The target is the anti-sigma factor antagonist from an Armatimonadota bacterium.

Target sequence: MNLKPQTGGEKRLEWSFGNARVRAEDGVLHFEGSFAGVELIPLRAKLVEYAEQLQCDTLTVDLSKVERLEHTGLSILEALRDTMGMKGAKVVLVSPSKPARQMLEITRLALRFEIQG

Starting minibinder: MSEEERERSRLISEIYSKQRRFLDAVKGDPEYVHIAKFFKRLQREPVPKLSVEQLRELAKSIN

Modelled complex:
Amino acid sequence: MNLKPQTGGEKRLEWSFGNARVRAEDGVLHFEGSFAGVELIPLRAKLVEYAEQLQCDTLTVDLSKVERLEHTGLSILEALRDTMGMKGAKVVLVSPSKPARQMLEITRLALRFEIQG
Amino acid sequence: MSEEERERSRLISEIYSKQRRFLDAVKGDPEYVHIAKFFKRLQREPVPKLSVEQLRELAKSIN
Repeated sequence: MNLKPQTGGEKRLEWSFGNARVRAEDGVLHFEGSFAGVELIPLRAKLVEYAEQLQCDTLTVDLSKVERLEHTGLSILEALRDTMGMKGAKVVLVSPSKPARQMLEITRLALRFEIQG
Repeated sequence: MSEEERERSRLISEIYSKQRRFLDAVKGDPEYVHIAKFFKRLQREPVPKLSVEQLRELAKSIN
């Protein structure tokens, strides 16, 4: 099944690329698995597209089931922050797993996000 | 030059080399400019200030 998103009338609530999965529901994104490698570049674009369509004041990103968070995954988080920020909205990271928290701290991205849990 | 300074220099070179290889792999993709911008920020902000242990962790995170 081809699950490409379409503007305007069709909702897409889940994306899978490699070992990364993201599930969306009304301003909450649940990240699961390993966010690593060049094969995730299309995921970045699709999540930005999703964020551009949101009409909420806060996008919550659940990182509790992230097994690996590497440069591509960090770039996704930054892109979501930038996209929501252009609309005057914020991104909140919740319950980052130990691997996710470690990488956010090493790259100093933890300082650019509100982190809960 | 101390052992720590040599190891630090080696790790920084490894990180930059891996970043360049990553960017070459996505050359031509519309997302290239965004990834390149993100890598450039890492080179300017945390990399010069990271400890050797932190640099080892960062180098492992680039595929």

All structures and binding outcomes here are computed predictions, and none comes from an experiment.

## Mutant 1: Phe22 and Leu42

Scoring lysine in place of Phe22, with isoleucine in place of Leu42, suggests poorer binding than the starting design, which remains the current lead. Phe22 rests against target Gly37 and Val38, and Leu42 against target Thr107. The mutant cannot be placed reliably on the target. A charge beside a nonpolar patch is a plausible cost, but this pairing cannot separate the two changes.

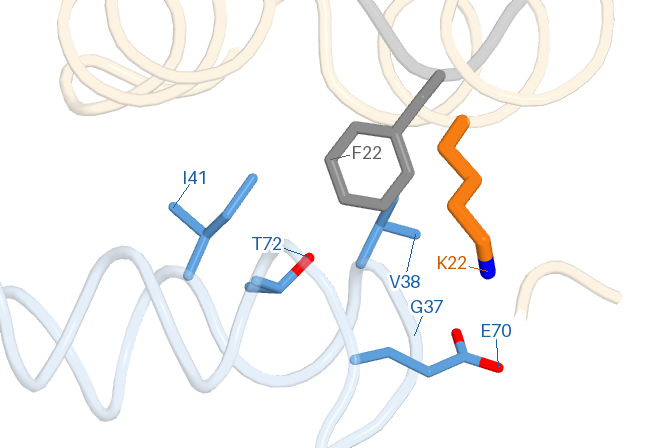
Lysine (orange) in place of Phe22 (gray), with target Gly37, Val38 and Ile41 in blue. Here and below, any dashes link polar atoms that lie close in one sampled model; the text counts only contacts that most of the models share.

## Mutant 2: His34 and Glu57

Built with lysine in place of His34 and isoleucine in place of Glu57, this mutant is predicted to be the stronger binder. His34 lies against target Arg44, which the like-charged lysine only grazes. Ile57 keeps the glutamate's contact with target Ile106 and adds target Gln102. Elsewhere, binder Gln19 gains a hydrogen bond to target His71. Isoleucine probably suits its nonpolar neighbor better, though neither change is tested alone. Both carry forward.

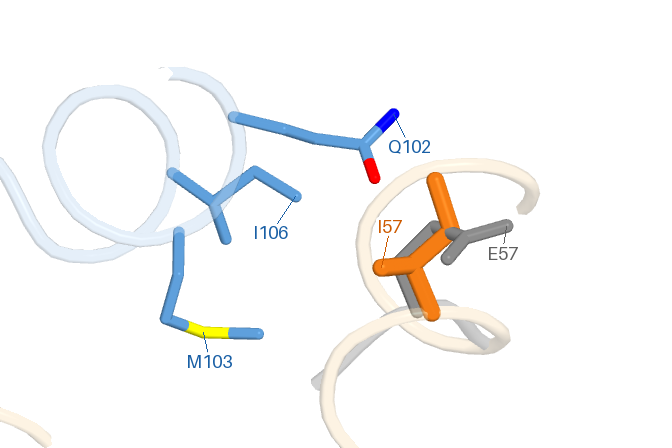
Isoleucine in place of Glu57, with target Gln102, Met103 and Ile106.

## Mutant 3: Leu50

With tyrosine in place of Leu50, the binder's predicted hold on the target loosens sharply. In the current lead, this loop leucine sits against target Ile106. The mutant yields no dependable pose, so it is only an inference that the larger ring and its hydroxyl fit poorly there. Leucine stays.

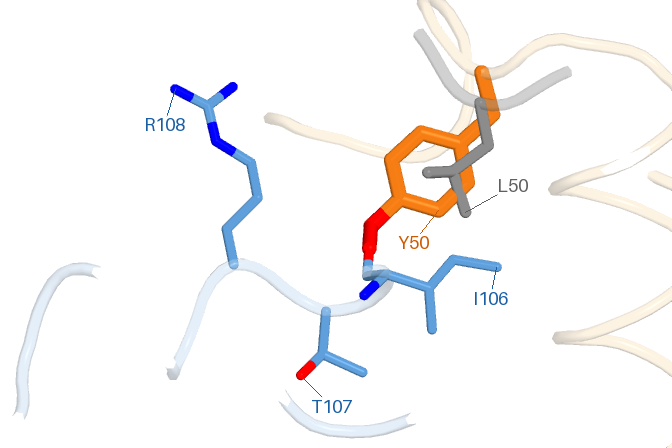
Tyrosine in place of Leu50, with target Ile106, Thr107 and Arg108.

## Mutant 4: Phe38

With tyrosine in place of Phe38, modelled binding is worse. From helix 2, phenylalanine covers target Leu74, Ser75, Glu78 and Leu109. Tyrosine meets only target His71 and Glu78, and binder Gln19 loses its hydrogen bond. A hydroxyl is costly to bury without a partner, which may draw the ring away from the two leucines. The change is dropped.

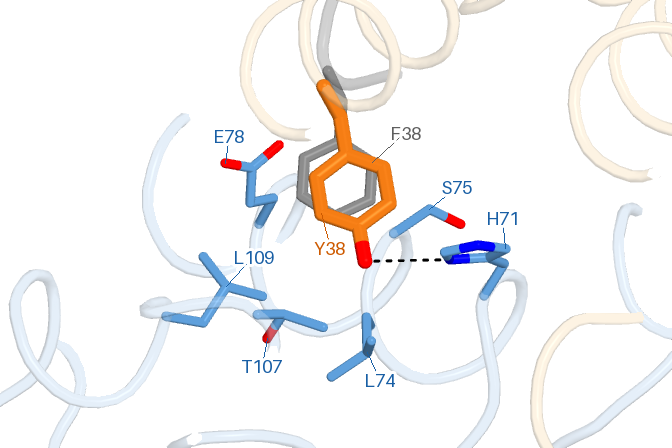
Tyrosine in place of Phe38, with target His71, Leu74, Glu78 and Leu109.

## Mutant 5: Gln19 and Gln54

The sequence containing proline in place of Gln19 and asparagine in place of Gln54 is expected to bind far more loosely. In the current lead, Gln19 hydrogen-bonds to target His71 and Gln54 touches target Ile106. The mutant's placement is too uncertain to show what replaces these contacts. Proline may disrupt helix 1, but asparagine could also cost reach and stability in helix 3. Neither is kept.

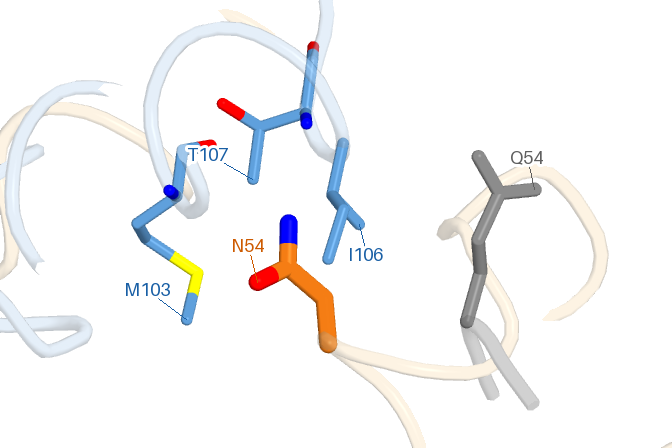
Asparagine in place of Gln54, overlaid on the earlier design's pose, with target Met103, Ile106 and Thr107.

## Mutant 6: Phe22

Scoring tyrosine in place of Phe22 suggests poorer binding. In the current lead, this helix 1 ring contacts target Val38, Ile41 and Thr72. Tyrosine adds a hydrogen bond to Thr72 but loses Ile41. The new bond apparently does not repay the lost nonpolar packing, and phenylalanine stays.

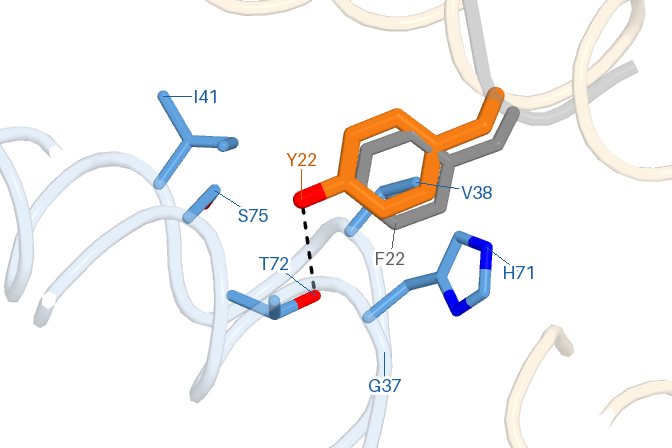
Tyrosine in place of Phe22, with target Val38, Ile41 and Thr72.

## Mutant 7: Gln19

The mutant with asparagine in place of Gln19 is predicted to be about as strong a binder as the current lead. The shorter amide still hydrogen-bonds to target His71. A salt bridge forms between binder Lys34 and target Asp82, while one between binder Glu31 and target Arg44 disappears. Gains and losses may roughly cancel, and the change is not adopted.

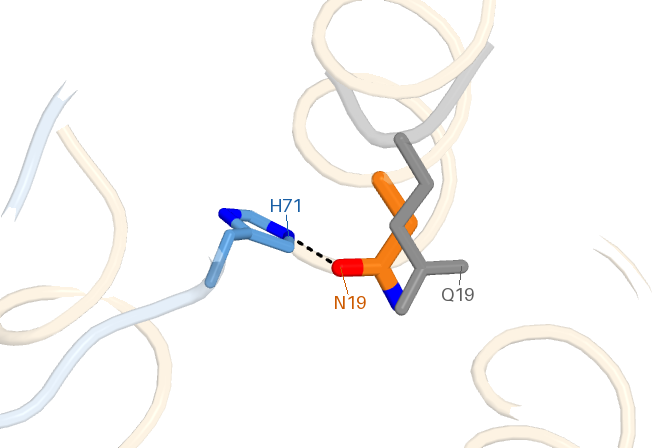
Asparagine in place of Gln19, with target His71.

## Mutant 8: Pro46

With alanine in place of Pro46, the binder's modelled hold tightens greatly, and this mutant becomes the current lead. Both residues meet target Thr107 and Arg108, so the local contacts do not explain the gain. Elsewhere, binder Lys49 settles against target Arg108, and two backbone-to-backbone hydrogen bonds appear: binder Ser61 with target His71, and binder Asn63 with target Val38. Alanine favors helices and may relax helix 2, letting the whole binder seat better.

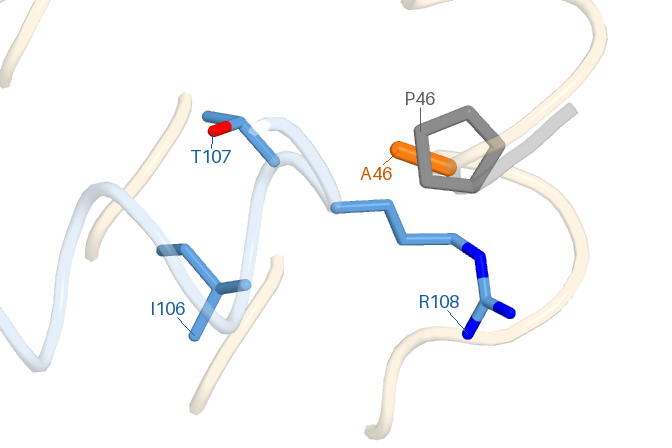
Alanine in place of Pro46, with target Ile106, Thr107 and Arg108.

## Mutant 9: Gln19 with Ala46 present

With asparagine in place of Gln19 in the current lead, computed binding is worse. The hydrogen bond to target His71 survives, but packing shifts: despite some new contacts, binder Phe22 leaves target Ile41 and binder Gln54 leaves target Ile106. A change that is neutral in one background can cost in another, perhaps because the reseated binder needs glutamine's reach. Glutamine stays.

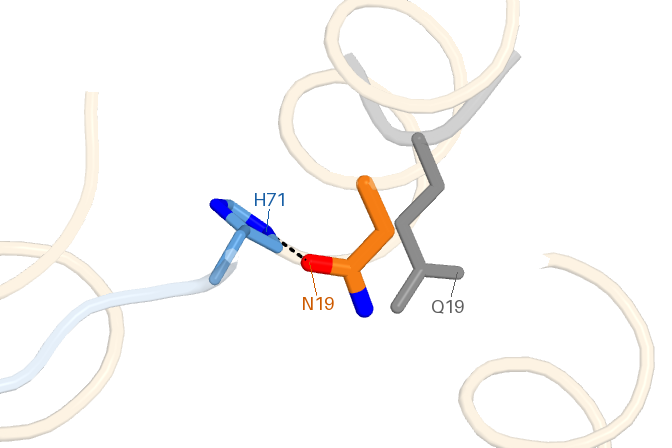
Asparagine in place of Gln19, shown with target His71.

## Mutant 10: Asn63

The sequence containing glutamine in place of Asn63 is predicted to bind much more loosely. The terminal asparagine hydrogen-bonds to target Glu70 and pairs with the backbone of target Val38. Glutamine only brushes Glu70, and binder Ser61 also loses its backbone bond to target His71. One extra methylene seems enough to unsettle the tail, and the change is dropped.

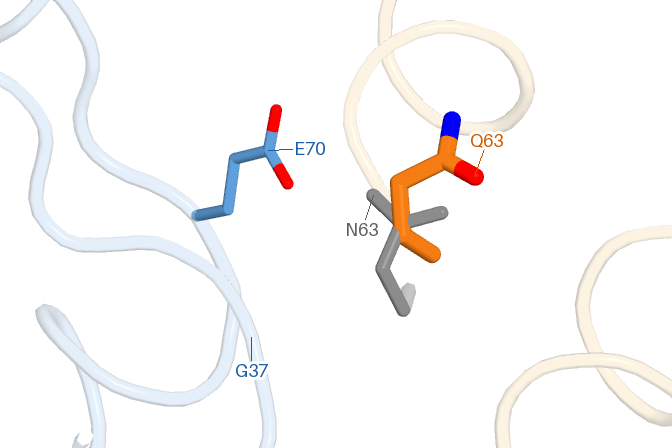
Glutamine in place of Asn63, with target Gly37 and Glu70.

## Mutant 11: Ser61

Scoring tryptophan in place of Ser61 suggests far poorer binding. At the end of helix 3, serine fits against target Glu70 and Met103 and hydrogen-bonds to target His71. Tryptophan keeps that packing and reaches target Arg68, but neither it nor binder Gln19 bonds to His71. The bulky ring probably prevents the close approach these bonds need. Serine stays.

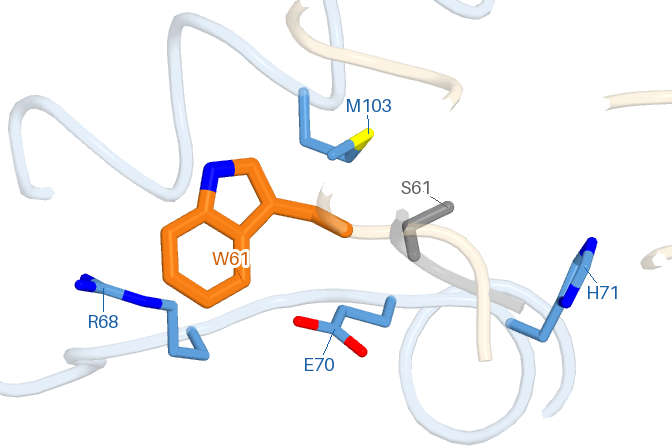
Tryptophan in place of Ser61, with target Arg68, Glu70, His71 and Met103.

## Mutant 12: Phe39

Built with tryptophan in place of Phe39, this mutant is predicted to be much the weaker binder. Either ring reaches target His71 from helix 2. With tryptophan, however, binder Phe22, Phe38 and Lys49 lose touch with target Ile41, Ser75 and Arg108, respectively. Such scattered losses suggest that the larger ring nudges the binder out of position. The current lead stands.

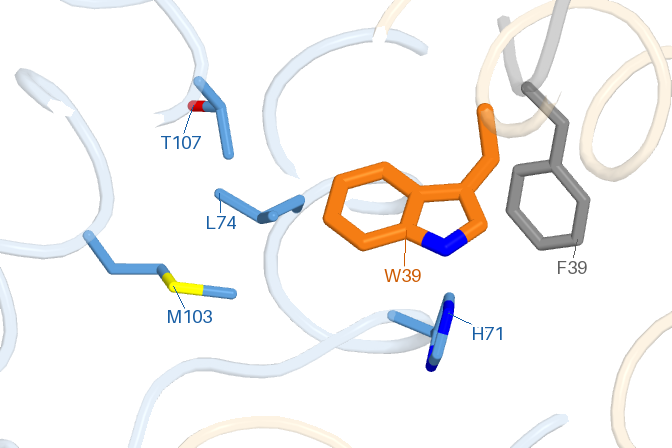
Tryptophan in place of Phe39, with target His71, Leu74 and Met103.

## Mutant 13: Ala46

With glycine in place of Ala46, the computed hold loosens greatly. Alanine lies against target Thr107 and Arg108, whereas glycine scarcely reaches Arg108, and the backbone bond between binder Ser61 and target His71 is lost. Glycine and proline are both poor helix formers, so helix support is a likely shared reason for alanine's advantage. Alanine is retained.

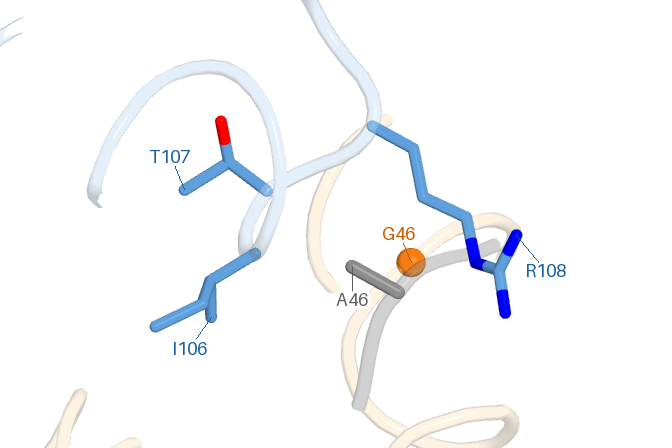
Glycine in place of Ala46, with target Ile106, Thr107 and Arg108.

## Mutant 14: Leu42

With isoleucine in place of Leu42, predicted binding is better, and the change carries forward. This helix 2 position gives up target His71 but keeps target Thr107, while binder Leu58 gains contact with target Ile106. The different branching may let neighboring side chains settle more closely. The result also points to Lys22 as the liability in mutant 1, although the background differs.

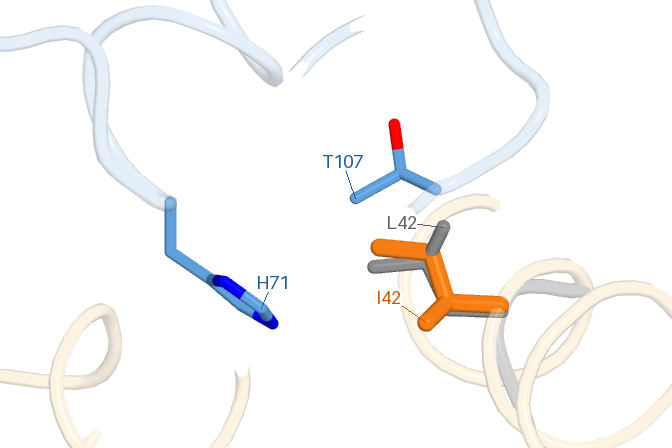
Isoleucine in place of Leu42, with target His71 and Thr107.

## Mutant 15: Gln19 and Ile62

The sequence containing histidine in place of Gln19 and leucine in place of Ile62 is expected to bind far more loosely. His19 preserves the hydrogen bond to target His71 and adds packing, and Leu62 touches that residue as isoleucine does. Yet binder Ser61 and Asn63 both lose their bonds to the target backbone. That loss may explain the outcome, but it cannot be assigned to either change. Both are dropped.

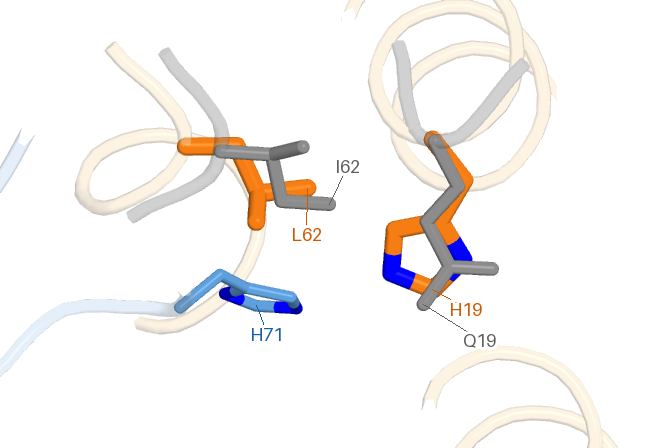
Histidine in place of Gln19 and leucine in place of Ile62, with target His71.

## Mutant 16: Lys60 and Asn63

Scoring asparagine in place of Lys60, with leucine in place of Asn63, suggests essentially unchanged binding. Lys60 only skims target Glu70, and its replacement has no consistent partner. Leu63 loses the bond to target Val38, but its backbone bonds to target Glu70, His71 and Thr72, and it rests against His71. The tail seems to find a comparable arrangement. The current lead is kept.

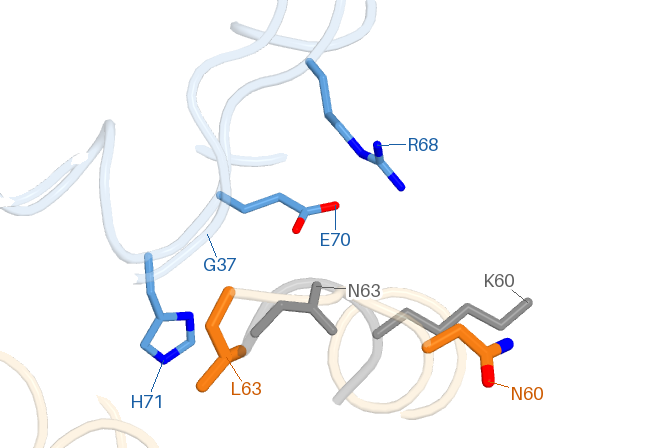
Leucine in place of Asn63 and asparagine in place of Lys60, with target Arg68, Glu70 and His71.

## Mutant 17: Phe22 and Ile35

The mutant with tyrosine in place of Phe22 and alanine in place of Ile35 is predicted to be a far weaker binder. The ring keeps target Val38 but trades target Ile41 and Thr72 for His71. In helix 2, alanine loses isoleucine's contact with target Arg44, and binder Phe38 leaves target Leu109. Tyrosine is unfavorable alone in mutant 6, and the smaller residue at 35 may add to the cost. Neither is kept.

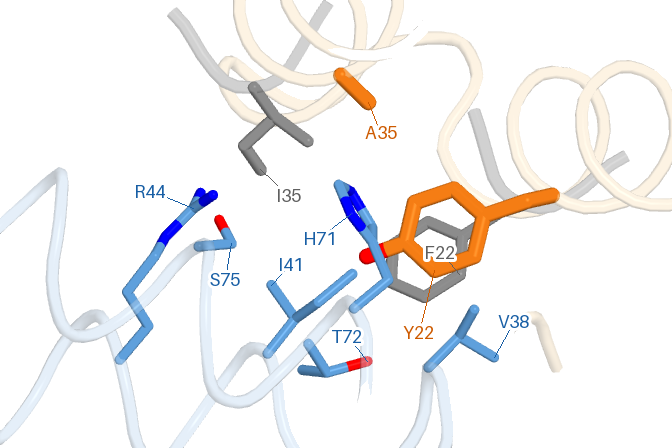
Tyrosine in place of Phe22 and alanine in place of Ile35, with target Val38, Ile41, Arg44 and His71.

## What the predictions favor

The best design is mutant 14, which carries Lys34, Ile42, Ala46 and Ile57. It is predicted to bind far better than the start, and its interface is modelled with confidence.

Final sequence: MSEEERERSRLISEIYSKQRRFLDAVKGDPEYVKIAKFFKRIQREAVPKLSVEQLRILAKSIN

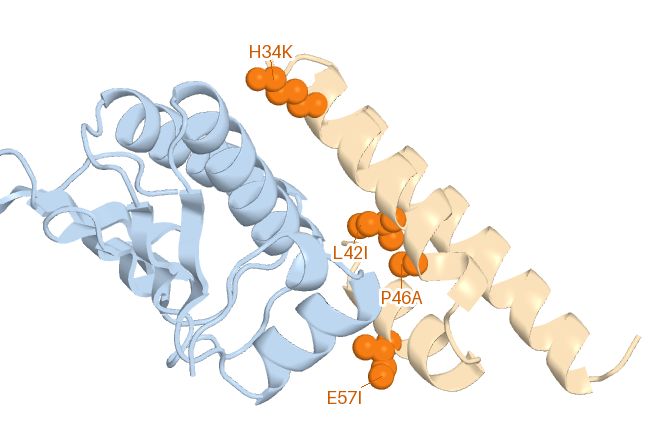
The final complex, with the target pale blue, the binder pale orange and side chains that differ from the start as orange spheres.

The predictions favor phenylalanine at three binder positions: 22 against target Val38, Ile41 and Thr72, 38 against target Leu74 and Leu109, and 39 against target His71. Around target Ile106 and Thr107, they favor aliphatic side chains, namely binder Ile42, Leu50 and the small, helix-forming Ala46. Binder Ile57 fits that pattern, though its benefit is seen only together with Lys34.

The favored polar contacts center on target His71, which bonds to binder Gln19 and to the backbone of the small Ser61. Binder Asn63 ties the tail to target Val38 and Glu70, although leucine there is tolerated alongside Asn60. Salt bridges from binder Glu31 and Arg41 to target Arg44 and Glu78 are present, but neither position is varied.

The predictions disfavor tyrosine at binder positions 22, 38 and 50, tryptophan at 39 and 61, proline or glycine at 46, glutamine at 63 and, with Ala46 present, asparagine at 19. Several of the largest predicted losses coincide with broken backbone bonds at the binder's tail, so those bonds are worth checking even after a distant change.